User: The target is an ASCH domain-containing protein from Lactobacillaceae.

Target sequence: MNKKIIKAYWDKFLENKSPREDYPIGDITIFGGDPQTLAELVDNNTKTATTSAYDLYTETDYMPTVGDYNIILDANELPVCITKTLVTEVVPFNLVSAEHAYHEGEGDRSLKYWREVHEDFFTKEYAEAGKKFTEDMPCLCEVFVKAYDEANGDI

Starting binder: MDLYDEIRAARTPEEFYRAFERLFAALPEQDDRDAAFDRVDAMLQEVKASGDERRTRAFMRVFGRFIVRDLR

Predicted complex (target, then binder):
Amino acid sequence: MNKKIIKAYWDKFLENKSPREDYPIGDITIFGGDPQTLAELVDNNTKTATTSAYDLYTETDYMPTVGDYNIILDANELPVCITKTLVTEVVPFNLVSAEHAYHEGEGDRSLKYWREVHEDFFTKEYAEAGKKFTEDMPCLCEVFVKAYDEANGDI
Amino acid sequence: MDLYDEIRAARTPEEFYRAFERLFAALPEQDDRDAAFDRVDAMLQEVKASGDERRTRAFMRVFGRFIVRDLR
């Protein structure tokens, strides 16, 4: 892992921050599926939402938390940007909205495309955990905003 | 069993978290912790080379939080 680069990236983000404000670290992650494309979508503000399987989190897993700042890594494990989590909500898969699917920014941004891709992804993820995907599985829907990239600094 | 054997056995985020907490708690000196970061990173490269993607993801996510929190 590019540990010194990641640490320096986080420290640079903090350089000009008010000591009176809290900047809690959230996740440091590579997106599942097509990590290079998804990181680029976040960096260009196309992707402002993501979805995970709520009931696959364990007690020690990091769970998306409102107010946390997340480091998004590309496919080469290099930091691309920092996001701030604004909203989390648990929604059954079959009730995820077209608006949420649009903000995930994938493909044609349609709900139909989102359901096809995520059913395939969650089927595999549940199988790795010895479980079956169901259409009422609890989706952890996260909304975020890009808070920093190196080219523009604070946003 | 040495401090790194628990890491070698870990597979889940929970197991990695406990292994890293125990390792770094046992190393009060900063120079020893800095050396431990280098050694843990080498172990991550071995896990990546094994092709175990789920284990690699778990290792990276948990180790990344220690990097940001504790690396000097």

Every structure and binding outcome discussed here is a computational prediction, not a measurement.

Does the candidate with binder edits P13->A and M60->F bind less well than the starting design?

Expert: No, it is predicted to bind about as well, so the start remains the incumbent. In helix 2, proline rests against target D61, while alanine only grazes T60 and D61. In helix 4, phenylalanine keeps methionine's contacts with target M1, I30 and E77 and adds L73, suggesting room for a larger hydrophobic group.

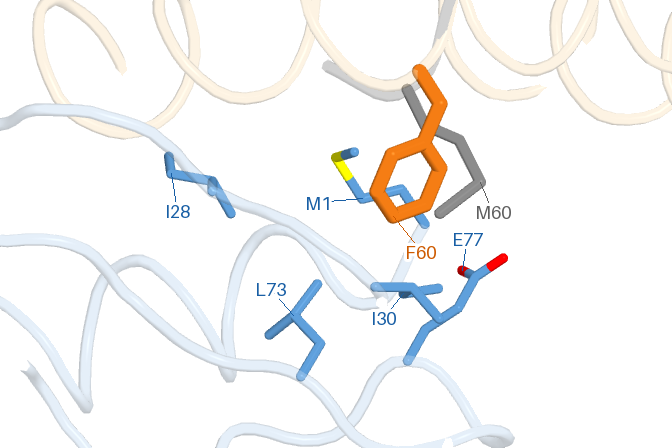
M60->F near target M1, I30, L73 and E77, with the old side chain gray, the new one orange and target residues blue. Here and below, any dashes link polar atoms that lie close in one sampled model; the text goes by what most predictions agree on, which may be fewer bonds.

User: Do E14->Q and R57->S make this a weaker binder?

Expert: No, predicted binding is essentially unchanged, and neither edit is kept. Glutamine removes a negative charge near target E59 while preserving the contact and backbone hydrogen bond with T60. Neither residue at binder position 57 engages the target consistently.

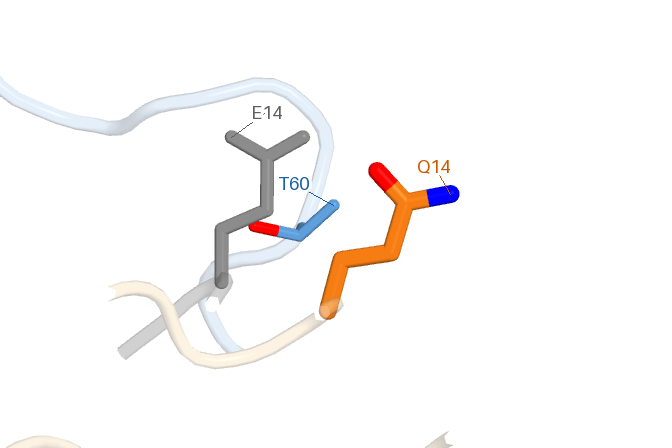
E14->Q beside target T60.

User: Predict the effect of R54->K on complex formation.

Expert: It is predicted to have little effect, so the incumbent stays. Arginine in helix 4 lies against target E128. Lysine gives that up, so the contact seems dispensable here.

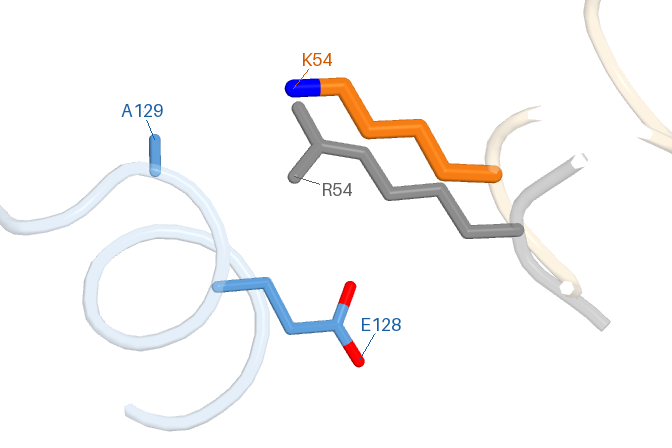
R54->K near target E128 and A129.

User: Does the candidate with P13->A and E14->R bind less well than the incumbent?

Expert: No, it is predicted to bind far better and becomes the incumbent. Glutamate sat near the similarly charged target E59, whereas arginine forms a salt bridge with target D61. Alanine trades proline's D61 contact for a light touch on the same loop, and binder R54 now pairs with target E59. A positive charge plausibly suits this acidic loop, though neither edit is tested alone.

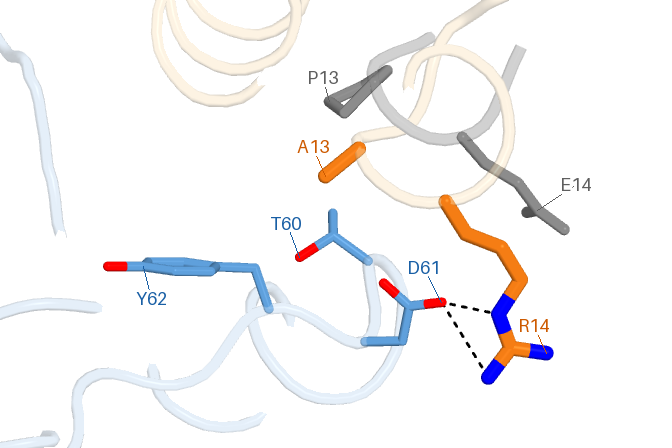
E14->R and P13->A beside target T60, D61 and Y62.

User: Does M60->Q weaken binding?

Expert: Yes, predicted binding is far weaker, and the edit is dropped. Both side chains touch target M1, but a polar amide probably suits this largely hydrophobic patch poorly. Binder R14 also loses its salt bridge to target D61.

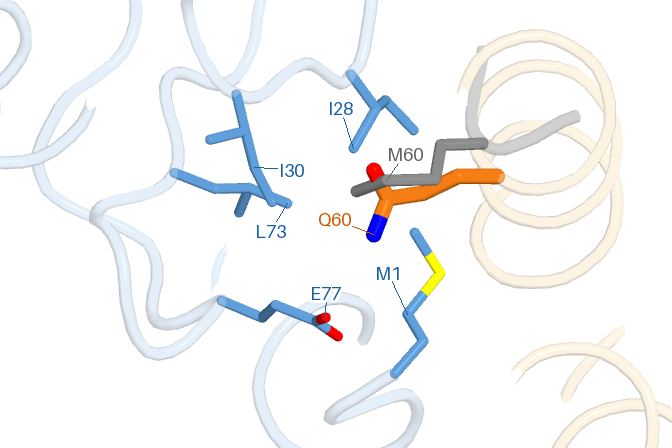
M60->Q near target M1, I28, I30, L73 and E77.

User: What do R57->N and M60->A do to complex formation?

Expert: They are predicted to disfavour it strongly, and both are discarded. Asparagine loses the salt bridge R57 now makes with target E125, and alanine hardly reaches target M1, which methionine contacted. Either loss could matter, although the result fits a need for hydrophobic bulk at binder position 60.

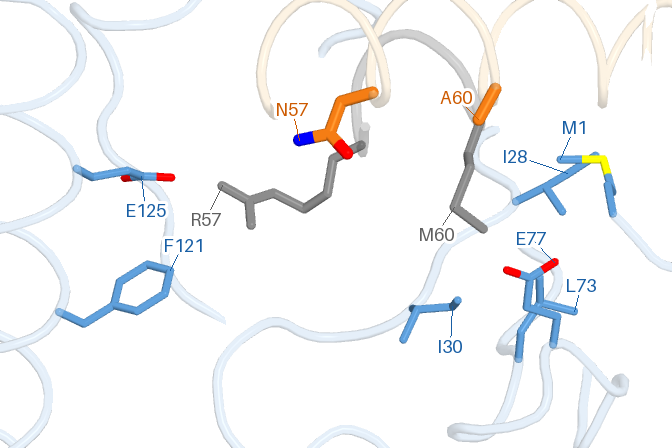
M60->A and R57->N with target M1, I30, F121 and E125.

User: Does the E53->D candidate bind less well?

Expert: No, about as well in the prediction, so the incumbent stands. Glutamate in helix 4 has no lasting target contact, while aspartate comes near the negative target E128. Binder R54's bridge to target E59 disappears without evident cost.

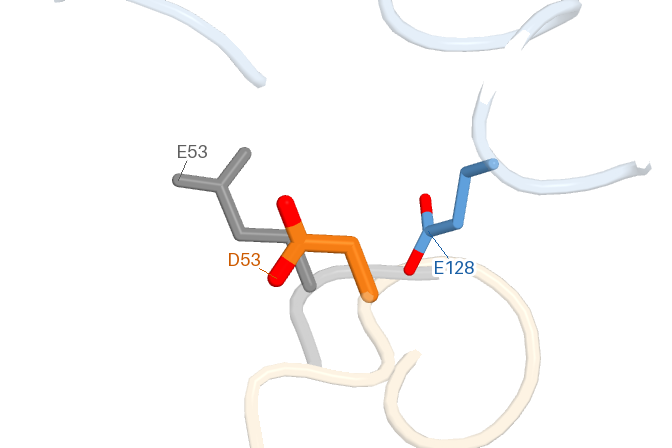
E53->D near target E128.

User: Does R54->K weaken the present incumbent?

Expert: Yes, it is predicted to weaken binding and is rejected. Arginine now touches target L56 and pairs with E59, and lysine does neither. Binder R14's bridge to target D61 goes too. Arginine's longer reach may matter in this arrangement, although the same edit was neutral in the starting design.

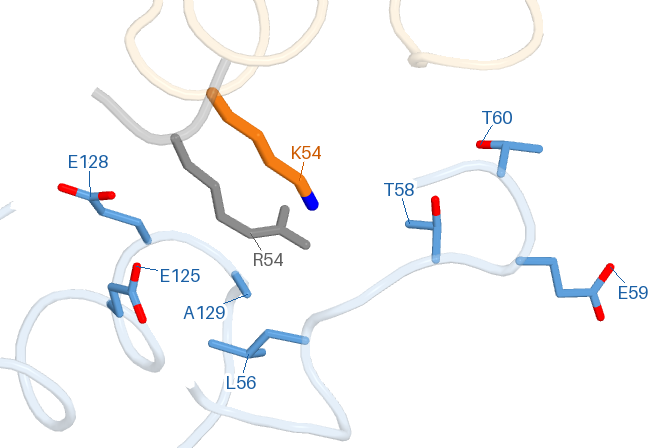
R54->K near target L56, E59 and E128.

User: Predict how E21->Q affects complex formation.

Expert: It is predicted to be disfavoured, so E21 stays. Neither side chain at this helix 2 position holds a target contact. The salt bridges to target D61 and E59 vanish, but the local contacts do not explain why.

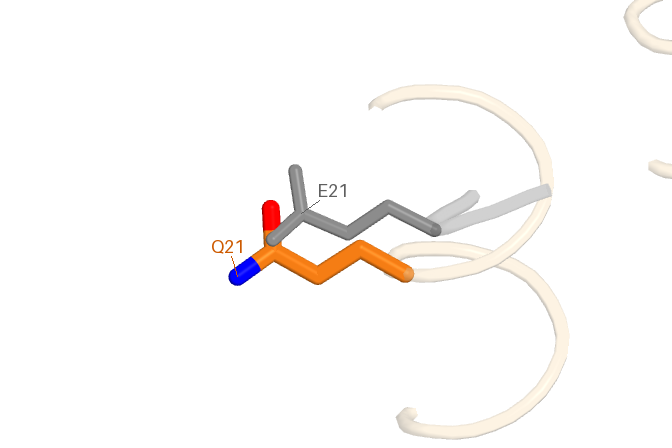
E21->Q, with no target residue near enough to draw.

User: Does the K48->E candidate bind less well than the incumbent?

Expert: Yes, far less well by prediction, and it is set aside. Lysine in helix 3 forms a salt bridge with target E77. Glutamate puts a negative charge there instead, probably turning attraction into repulsion. The bridges to target D61 and E59 are also lost.

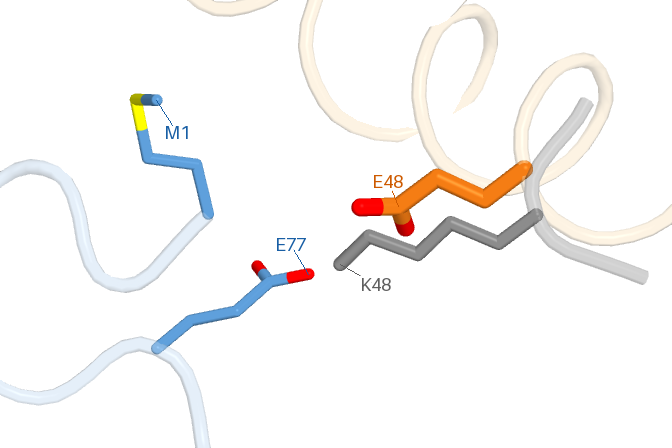
K48->E near target M1 and E77.

User: Do D31->A and R54->K make a weaker binder?

Expert: Yes, the model predicts a weaker one, and neither is kept. Binder position 31, in helix 3, has no stable target contact before or after. Lysine again forfeits target L56 and E59, only brushing E128 and A129. The setback resembles that of R54->K alone in this incumbent.

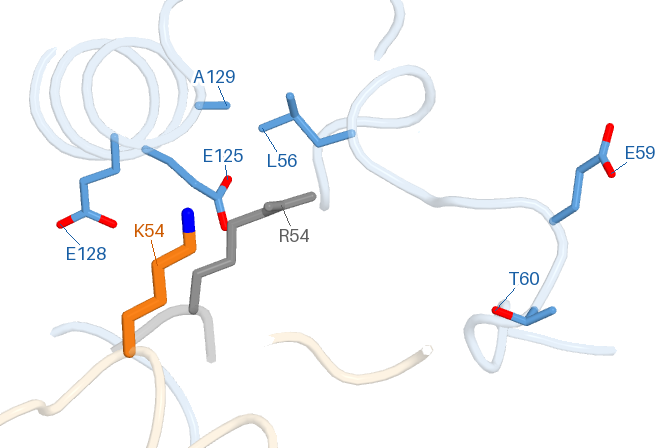
R54->K near target L56, E59, E128 and A129.

User: How do K48->H and E53->Y affect complex formation?

Expert: It is predicted to be strongly disfavoured, so the incumbent holds. Histidine, usually uncharged, replaces the salt bridge to target E77 with a faint contact. Tyrosine skims target G32 and E128, where glutamate had no regular partner. The lost bridge is a plausible cause, given K48->E, but these edits are not separated.

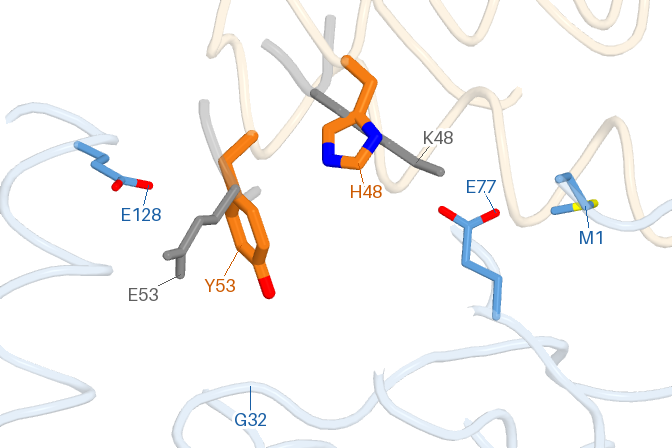
K48->H and E53->Y with target M1, G32, E77 and E128.

User: Does the V68->A candidate bind less well?

Expert: No, it is predicted to bind far better and takes over as the incumbent. Valine in helix 4 contacted target W10 and I25, with a backbone hydrogen bond to K7. With alanine the binder shifts, and this position sits against target I25 and I28. Binder R14 switches from target D61 to E59, binder Y17 meets target T60, and binder D34 replaces D38 as a partner of target K3. The smaller side chain may let the helix settle into a better fit.

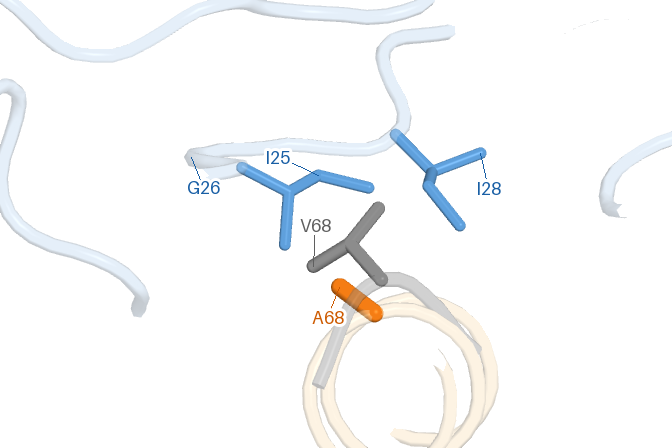
V68->A near target I25, G26 and I28, with the old binder laid onto the new pose.

User: Do Y17->F and L44->F weaken binding?

Expert: No, predicted binding is about the same, and neither is adopted. Both rings at binder position 17 lie against target T60, so the hydroxyl seems unnecessary. In helix 3, leucine grazes target M1 and E77, while phenylalanine contacts E77 more fully.

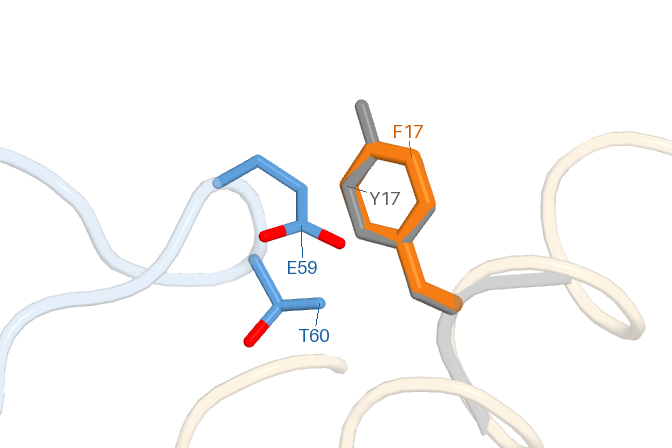
Y17->F beside target E59 and T60.

User: Predict the effect of R72->V on complex formation.

Expert: It is predicted to be largely unaffected, leaving the incumbent in place. The terminal arginine touches target I25 and hydrogen-bonds to its backbone. Valine does neither, so these contacts appear to contribute little.

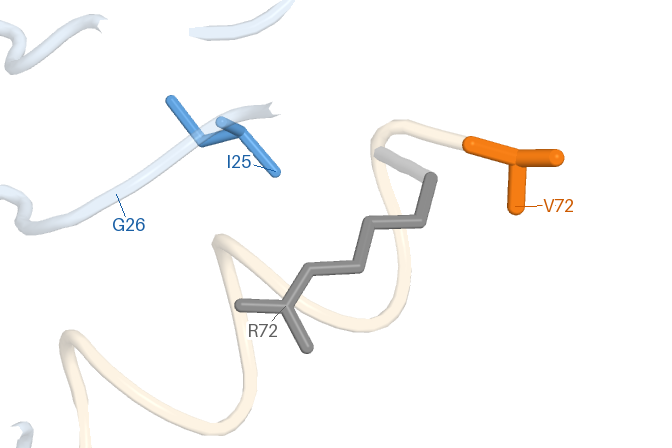
R72->V near target I25 and G26.

User: Does the D70->E candidate bind less well?

Expert: No, it is predicted to bind about equally well and is not kept. Aspartate in helix 4 forms a salt bridge with target K3, whereas the longer glutamate only rests against it. Binder D34 also pairs with that lysine in the incumbent, which may cushion the loss.

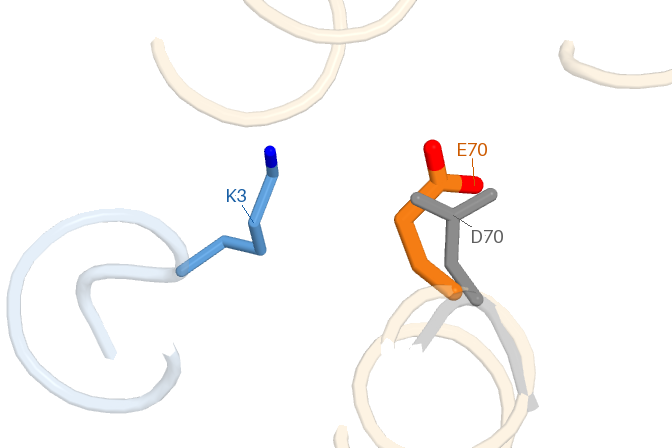
D70->E beside target K3.

User: Which design is best overall, and what does this target want?

Expert: The best carries P13->A, E14->R and V68->A. It is predicted to bind far better than the start, with a confidently modelled interface.

Final binder: MDLYDEIRAARTAREFYRAFERLFAALPEQDDRDAAFDRVDAMLQEVKASGDERRTRAFMRVFGRFIARDLR

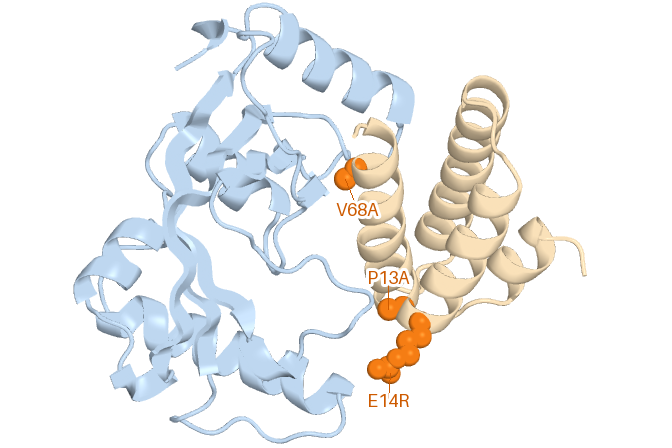
The final complex, with the target pale blue, the binder pale orange and side chains that differ from the start as orange spheres.

The predictions favor a hydrophobic face on helix 4. Binder M60 and I67 cover target M1, I30 and I28, while A68 and L71 meet target I25, I28 and W10. Position 60 appears to need nonpolar bulk, whereas position 68 does better with alanine than valine.

Around that face, they favor complementary charges. Binder K48 pairs with target E77, R14 with target E59, R61 with target D61 and R57 with target E128, while binder D34 and D70 pair with target K3. Binder R65 also hydrogen-bonds to the backbone of the target's acidic loop. Several of these positions are never varied, so their roles rest on modelled contacts alone.

The changes to avoid are a polar or very small residue at binder position 60, loss of the positive charge at 48 and, less severely, lysine at 54 or glutamine at 21, all judged before the pose shifted. Binder positions 17, 44, 70 and 72 appear to tolerate the substitutions tried.